The nanobody in this study covered a helix and the adjoining loops of a DUF1493 family protein from an unclassified Duganella. This surface offered a patch of valine, leucine and isoleucine side chains, bordered by charged and polar groups.

Target sequence: MKNYIWNELENFVRKEVGVFPAKILKRDTSLEDDLDVTGDDSDIFMEKFFGHFQVNVGDFDIDRYFSGEGGGLLGMLTKAILLKNAGKPNKIPLTLGMLEKAIVLKIWDTKQIESGI

Starting nanobody: QVQLVESGGGLVQAGGSLRLSCAASGSDSPFIQMGWYRQAPGKQREVVATSNINGLTNYADSVKGRFTISRDNDKNTVDLQMNNLKPEDTADYYCRAVQQDPDGYLEVYWGQGTQVTVSS

Predicted structure:
Amino acid sequence: MKNYIWNELENFVRKEVGVFPAKILKRDTSLEDDLDVTGDDSDIFMEKFFGHFQVNVGDFDIDRYFSGEGGGLLGMLTKAILLKNAGKPNKIPLTLGMLEKAIVLKIWDTKQIESGI
Amino acid sequence: QVQLVESGGGLVQAGGSLRLSCAASGSDSPFIQMGWYRQAPGKQREVVATSNINGLTNYADSVKGRFTISRDNDKNTVDLQMNNLKPEDTADYYCRAVQQDPDGYLEVYWGQGTQVTVSS
């Protein structure tokens, strides 16, 4: 049962992200940091994820996990300028294990999904 | 080990009400989610309602406003109050509970089911 959900999630991630075939996906693999899912790609990925696995969005907050602006240095500079806050907000990595938990729960419950990080 | 026992099913007229109850035993650890699923003949099992330990609830669109889930974390029970029942609500209803093990993985448990029949 656990392996079935993981296998379906892994297949979804490889298809939607275009993961290089030799890359090993683990539960601690991060969407943004390890798979370069950023900017508009993060919005699209999460919408497809919630729809494909029929997971209620719950209290999901995309800005908690993703940088916001489209990839690369220009996106990061734009965000820094717009925020006007040099306090360097720490984002939380969104991992494949967290996606797996959301599938099992059928709802994004931030406290439960982030438990054990 | 962990066992889920459903009760409260039966035959009811359309427009009527029923209350399902599920009690979990065999674990000292709290369940992070408890909920109800249903399966009508020839159909896939579907989520009806879930209640997370922090109080967050989720309902299928087809039951919103008619069904209310509630749980007692101390007793490890979850109830489903079903009002304004329709023949389309006829199904086997299954309790489902989710627990996080010490390694951080989720364990899923199912009850054996209780039949609800809504007559027109």
């Amino acid at each position: 049962m656990k392996n079935y959900i993981w296998n379906e999630l892994e297949n979804f991630v490889r298809k939607e992200v275009g993961v290089f075939p030799a890359k090993i996906l683990k539960r601690d693999t991060s969407l943004e940091d390890d798979l370069d899912v950023t900017g508009d790609d993060s919005d699209i990925f999460m919408e497809k994820f919630f729809g494909h696995f029929q997971v209620n969005v719950g209290d999901f907050d995309i800005d908690r996990y993703f940088s916001g602006e489209g990839g690369g240095l220009l996106g990061m500079l734009t965000k820094a300028i717009l925020l006007k806050n040099a306090g360097k907000p720490n984002k939380i990595p969104l991992t494949l294990g967290m996606l797996e938990k959301a599938i099992v729960l059928k709802i994004w419950d931030t406290k439960q999904i982030e438990s054990g990080i | 080990q962990v066992q889920l026992v459903e009760s409260g099913g039966g035959l009811v007229q359309a427009g009527g009400s029923l209350r399902l109850s599920c009690a979990a035993s065999g674990s000292d650890s709290p369940f992070i989610q408890m909920g109800w699923y249903r399966q009508a003949p020839g159909k896939q099992r579907e989520v009806v309602a879930t209640s997370n330990i922090n109080g967050l609830t989720n309902y299928a669109d087809s039951v919103k406003g008619r069904f209310t889930i509630s749980r007692d974390n101390d007793k490890n029970t979850v109830d489903l109050q079903m009002n304004n029942l329709k023949p389309e609500d006829t199904a086997d209803y299954y309790c489902r509970a989710v627990q996080q093990d010490p390694d951080g993985y989720l364990e899923v448990y199912w009850g054996q089911g209780t039949q609800v029949t809504v007559s027109s």

All structures and binding outcomes described here were predicted by computation, and none came from an experiment. Residues are numbered sequentially along each chain, without an antibody numbering scheme.

At the start, the binder's first recognition loop, CDR1, lay against target Leu105. CDR2 covered target Asn56, Ile107 and Asp109, while CDR3 reached target Lys2, Arg27, Lys101 and Val104. Each design carried mutations in the binder and was compared with the parent sequence, the best design up to that point, which only an improvement could replace.

## Positions 58 and 98

Asn58 to Leu was combined with Val98 to Asp. The asparagine had hydrogen-bonded to target Asn56 and rested against it and Ile107, while the valine had touched target Val104. With both mutations installed, the binder was predicted to be far inferior, and no reliable complex emerged. A lost hydrogen bond or a charge forced against a nonpolar surface could each have been responsible.

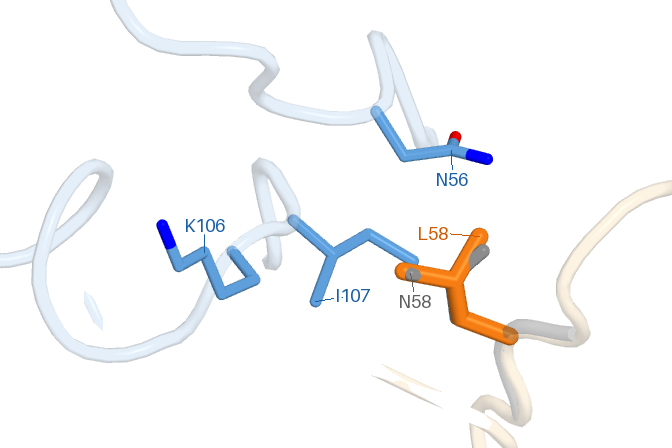
Asn58 to Leu is overlaid on the parent's pose, with the old side chain gray, the new one orange, and target Asn56, Lys106 and Ile107 blue. Dashes in these pictures mark polar contacts in a single prediction; the description keeps to bonds found in a majority of the models.

## Position 100

Gln100 to Glu altered a CDR3 residue that had only grazed target Lys101 and Ser115. In this variant, the binder's computed hold on the target was stronger. The glutamate formed a salt bridge with Lys101 and a hydrogen bond to Ser115, probably because it kept glutamine's reach while adding a charge complementary to the lysine. This design became the parent sequence.

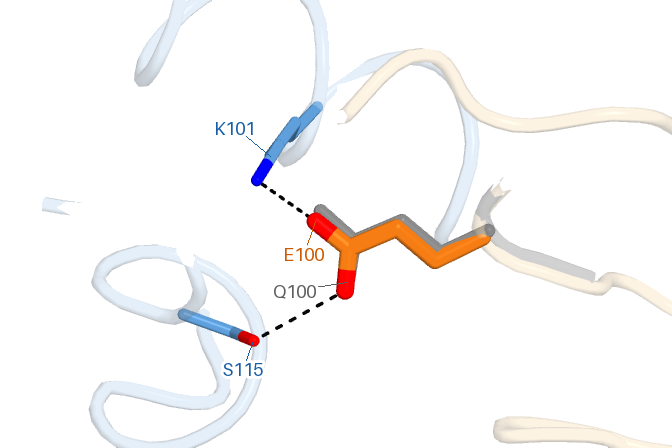
Gln100 to Glu is shown with target Lys101 and Ser115.

## Position 54

Asn54 to Gln lengthened a CDR2 side chain that had hydrogen-bonded to target Asp109. The variant was predicted to engage the target far less strongly than the parent sequence did. The glutamine bonded to target Gln112 instead, and binder Leu56 lost its contact with Asp109. The extra methylene may have disturbed the seating of the loop.

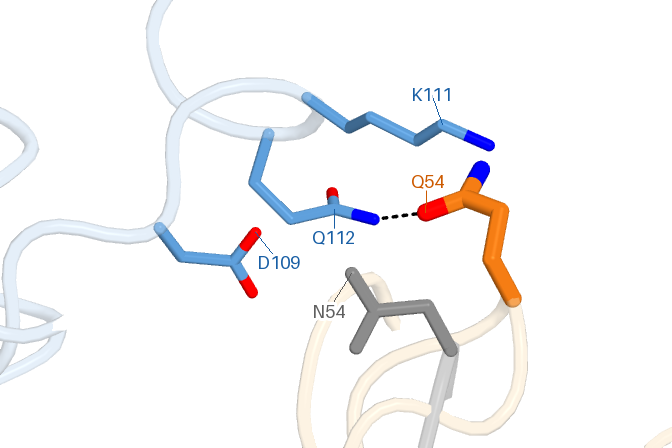
Asn54 to Gln is shown with target Asp109, Lys111 and Gln112.

## Positions 32 and 53

Ile32 to Val was paired with Ile53 to Ser. Ile32 had leaned on target Leu105 and Gln112, whereas Ile53 had scarcely reached Gln112. After these mutations, the binder was expected to bind about as before. Val32 kept only the Gln112 contact, and Ser53 remained marginal. Elsewhere, the backbone of binder Gly104 gained a hydrogen bond to target Lys101, while binder Asp101 lost its salt bridge to target Lys2. Gains and losses may have balanced, and neither mutation was kept.

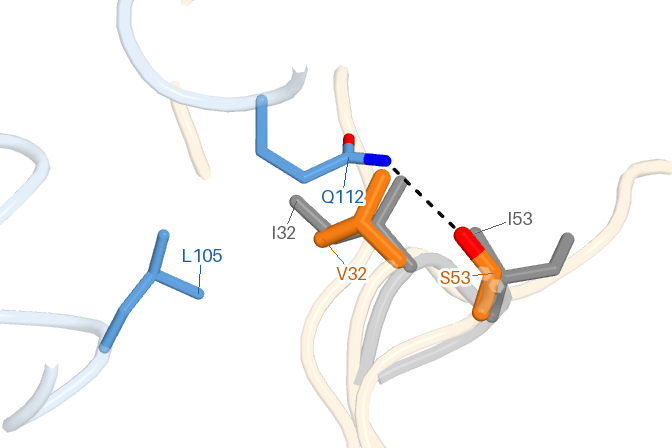
Ile32 to Val and Ile53 to Ser appear beside target Leu105 and Gln112.

## Position 104

Gly104 to Asp added a charge where CDR3 had brushed target Lys101. With aspartate installed, the modelled binder proved roughly equivalent. The new residue only skimmed target Lys101 and Gly116 and formed no salt bridge, suggesting that an opposite charge nearby was of little use without suitable geometry.

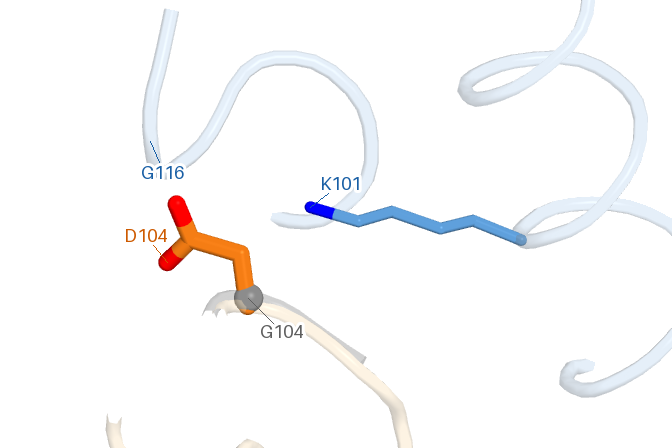
Gly104 to Asp is shown with target Lys101 and Gly116.

## Position 33

Gln33 to Ile replaced a CDR1 residue that had lain against target Leu105 and hydrogen-bonded to its backbone. The variant's predicted hold was far weaker, and it could not be placed with confidence. Isoleucine's side chain cannot form hydrogen bonds, so it probably left that backbone group without a partner.

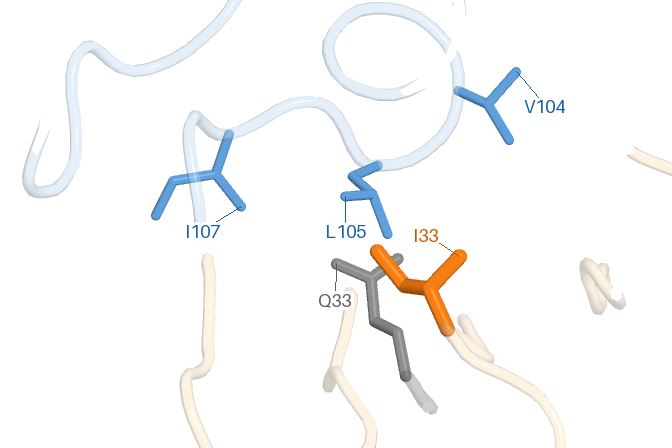
Gln33 to Ile is shown with target Val104, Leu105 and Ile107.

## Positions 56 and 100

Leu56 to Asn accompanied Glu100 to Ile. The leucine had covered target Ile107 and Asp109, and the glutamate had bonded to target Lys101 and Ser115. As modelled, this variant engaged the target much less strongly than the parent sequence did, and its position was uncertain. Both substitutions plausibly spoiled a chemical match, one nonpolar and one ionic, but their effects could not be separated.

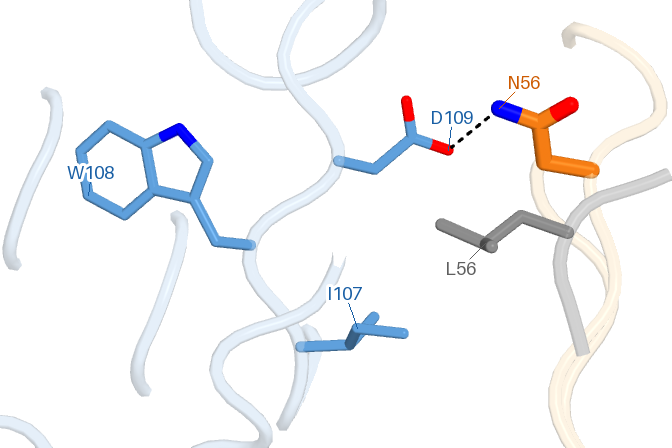
Leu56 to Asn appears beside target Ile107, Trp108 and Asp109.

## Positions 101 and 105

Asp101 to Gly and Tyr105 to Ile both fell in CDR3. The aspartate had formed a salt bridge with target Lys2, and the tyrosine had rested on target Lys2 and Arg27. After these mutations, the binder was expected to bind more tightly. Gly101 made no lasting contact, and Ile105 touched only Arg27, so the contacts did not explain the gain. Both mutations entered the parent sequence, with neither creditable alone.

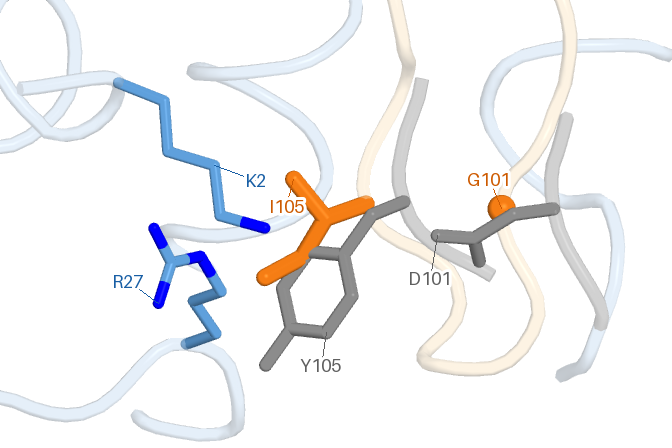
Asp101 to Gly and Tyr105 to Ile appear beside target Lys2 and Arg27.

## Position 96

Arg96 to Phe changed a CDR3 residue that had hydrogen-bonded to the backbone of target Val104. With phenylalanine installed, the binder was predicted to be far inferior, and no dependable binding arrangement was found. Arginine can donate hydrogen bonds to a backbone carbonyl, a role the aromatic ring presumably left unfilled.

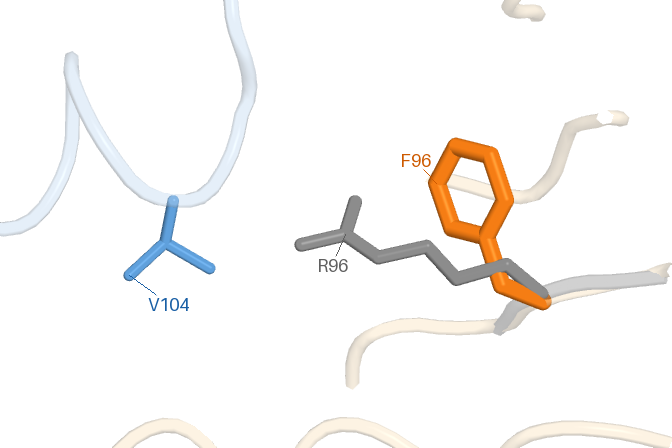
Arg96 to Phe is overlaid on the parent's pose beside target Val104.

## Position 54 with aspartate

Asn54 to Asp exchanged the amide that had bonded to target Asp109 for a carboxylate of similar size. In this variant, the computed hold on the target was stronger. Asp54 lost the hydrogen bond and sat near the like charge of Asp109, but it also settled against target Lys111. Attraction to the lysine may have offset the repulsion, although no salt bridge was seen. The mutation was carried forward.

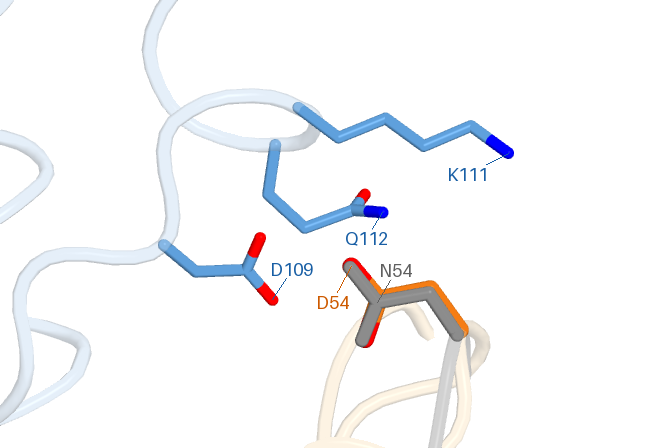
Asn54 to Asp is shown with target Asp109, Lys111 and Gln112.

## Positions 98 and 106

Val98 to Met and Leu106 to Trp enlarged two CDR3 side chains. Both had touched target Val104 and Leu105, and the leucine had also met target Lys101. The variant was predicted to engage the target far less strongly than the parent sequence did, and it gave no trustworthy complex. Added bulk at either or both positions may have crowded the target helix.

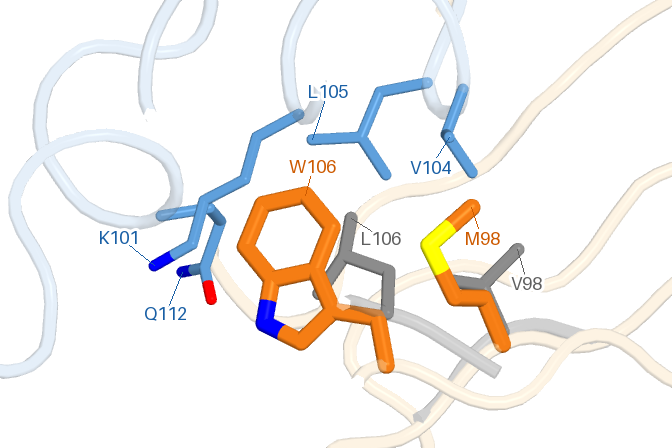
Val98 to Met and Leu106 to Trp are overlaid on the parent's pose beside target Lys101, Val104, Leu105 and Gln112.

## Position 33 again

Gln33 to Ile was repeated in the updated parent sequence, where the glutamine still touched target Leu105 and bonded to its backbone. After the mutation, the binder was expected to bind far more loosely, again with no well-defined placement. The intervening improvements apparently could not compensate for losing this glutamine.

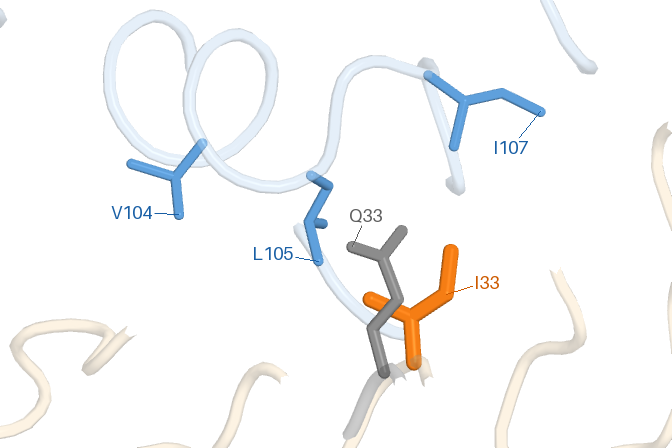
Gln33 to Ile appears beside target Val104, Leu105 and Ile107.

## Position 105

Ile105 to Leu moved the branch point of a side chain resting on target Arg27. With leucine installed, the modelled binder proved about equivalent. The same contact persisted, suggesting that this site was indifferent to the shapes of the two isomers. Isoleucine was retained.

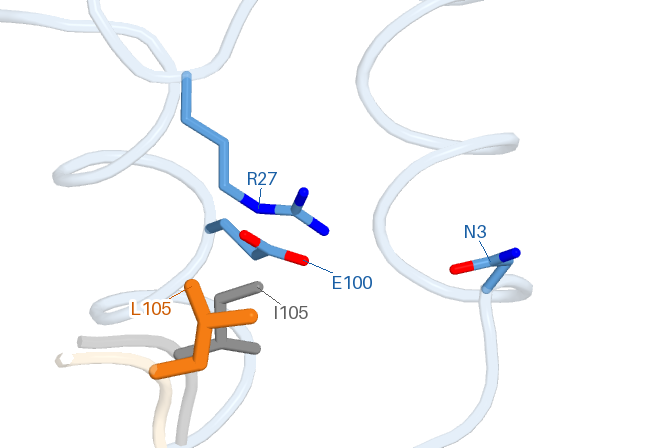
Ile105 to Leu is shown with target Asn3, Arg27 and Glu100.

## Position 54 with glycine

Asp54 to Gly removed the side chain lying against target Lys111 and near Asp109. The predicted hold was essentially unchanged. Gly54 only grazed target Gln112, while binder Asn52 gained packing against target Asp109. Relief of charge repulsion may have repaid the lost lysine contact. Aspartate stayed in the parent sequence.

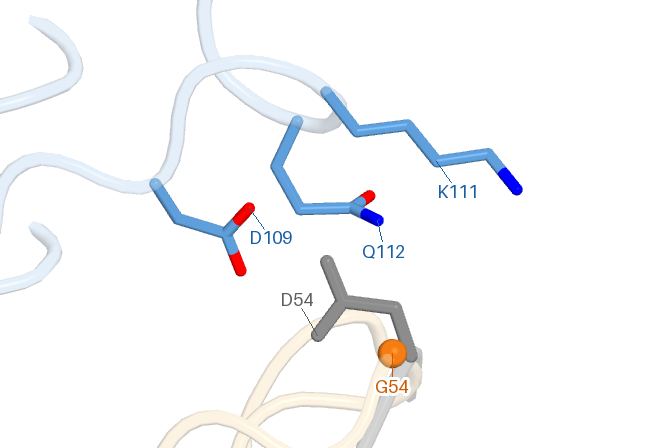
Asp54 to Gly is shown with target Asp109, Lys111 and Gln112.

## Position 54 with valine

Asp54 to Val put a branched, nonpolar group in place of the carboxylate beside target Lys111 and Asp109. As modelled, the variant engaged the target far less strongly than the parent sequence did, and it could not be positioned reliably. Backbone shape offered one possible explanation: glycine, aspartate and asparagine readily adopt turn conformations that suit glutamine less well and valine poorly.

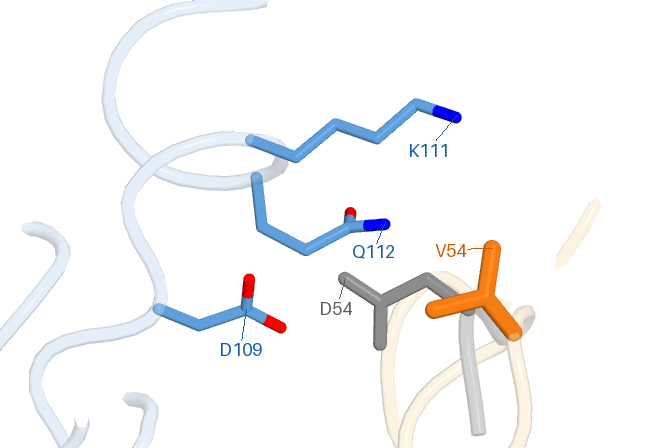
Asp54 to Val appears beside target Asp109, Lys111 and Gln112.

## Position 106

Leu106 to Trp, now alone, replaced the leucine resting on target Lys101, Val104 and Leu105. Afterward, the binder was expected to bind much as before. Tryptophan kept those contacts and reached target Gln112. Binder Asp54 also touched and hydrogen-bonded to Gln112, and binder Asp103 gained a salt bridge with target Lys2, but binder Ile32 left target Leu105. The mutation was not kept. Its tolerance suggested that the earlier double mutant had suffered from Met98, alone or in combination with the tryptophan.

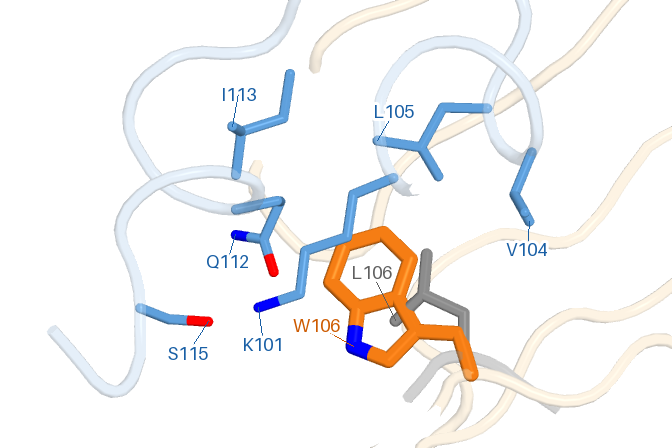
Leu106 to Trp is shown with target Lys101, Val104, Leu105, Gln112, Ile113 and Ser115.

## The resulting interface

The best design carried Asn54 to Asp, Gln100 to Glu, Asp101 to Gly and Tyr105 to Ile. It was predicted to bind far better than the starting nanobody, with a confidently modelled interface.

Its sequence: QVQLVESGGGLVQAGGSLRLSCAASGSDSPFIQMGWYRQAPGKQREVVATSNIDGLTNYADSVKGRFTISRDNDKNTVDLQMNNLKPEDTADYYCRAVQEGPDGILEVYWGQGTQVTVSS

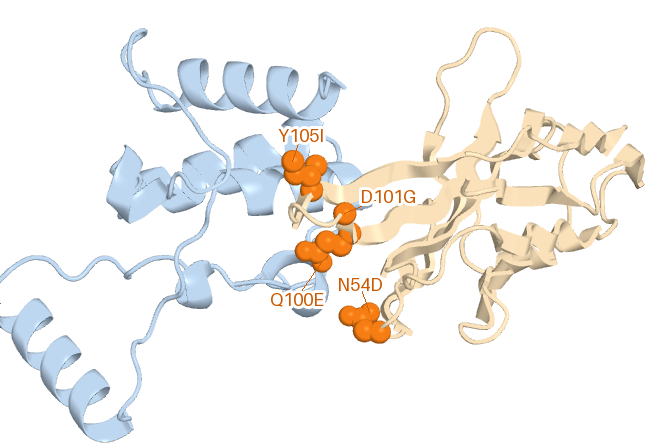
The whole complex is shown with the target pale blue, the binder pale orange, and side chains that differ from the start as orange spheres.

The predictions favored a binder that covered target Val104, Leu105 and Ile107 with nonpolar side chains, here Ile32, Leu56, Val98 and Leu106, while its Gln33 and Arg96 hydrogen-bonded to the target backbone. Around this core, binder Asn52 and Asn58 supplied polar contacts, and Glu100 complemented target Lys101. Binder position 54 did best with aspartate or glycine, position 105 accepted isoleucine or leucine alongside Gly101, and position 106 tolerated tryptophan. A salt bridge to target Lys2 appeared dispensable.

The predictions disfavored nonpolar replacements for binder Gln33 or Arg96, and glutamine or valine at position 54. On the less certain evidence of paired mutations, they also argued against charge or extra bulk at binder position 98, a polar residue at 56, and nonpolar residues at 58 or 100.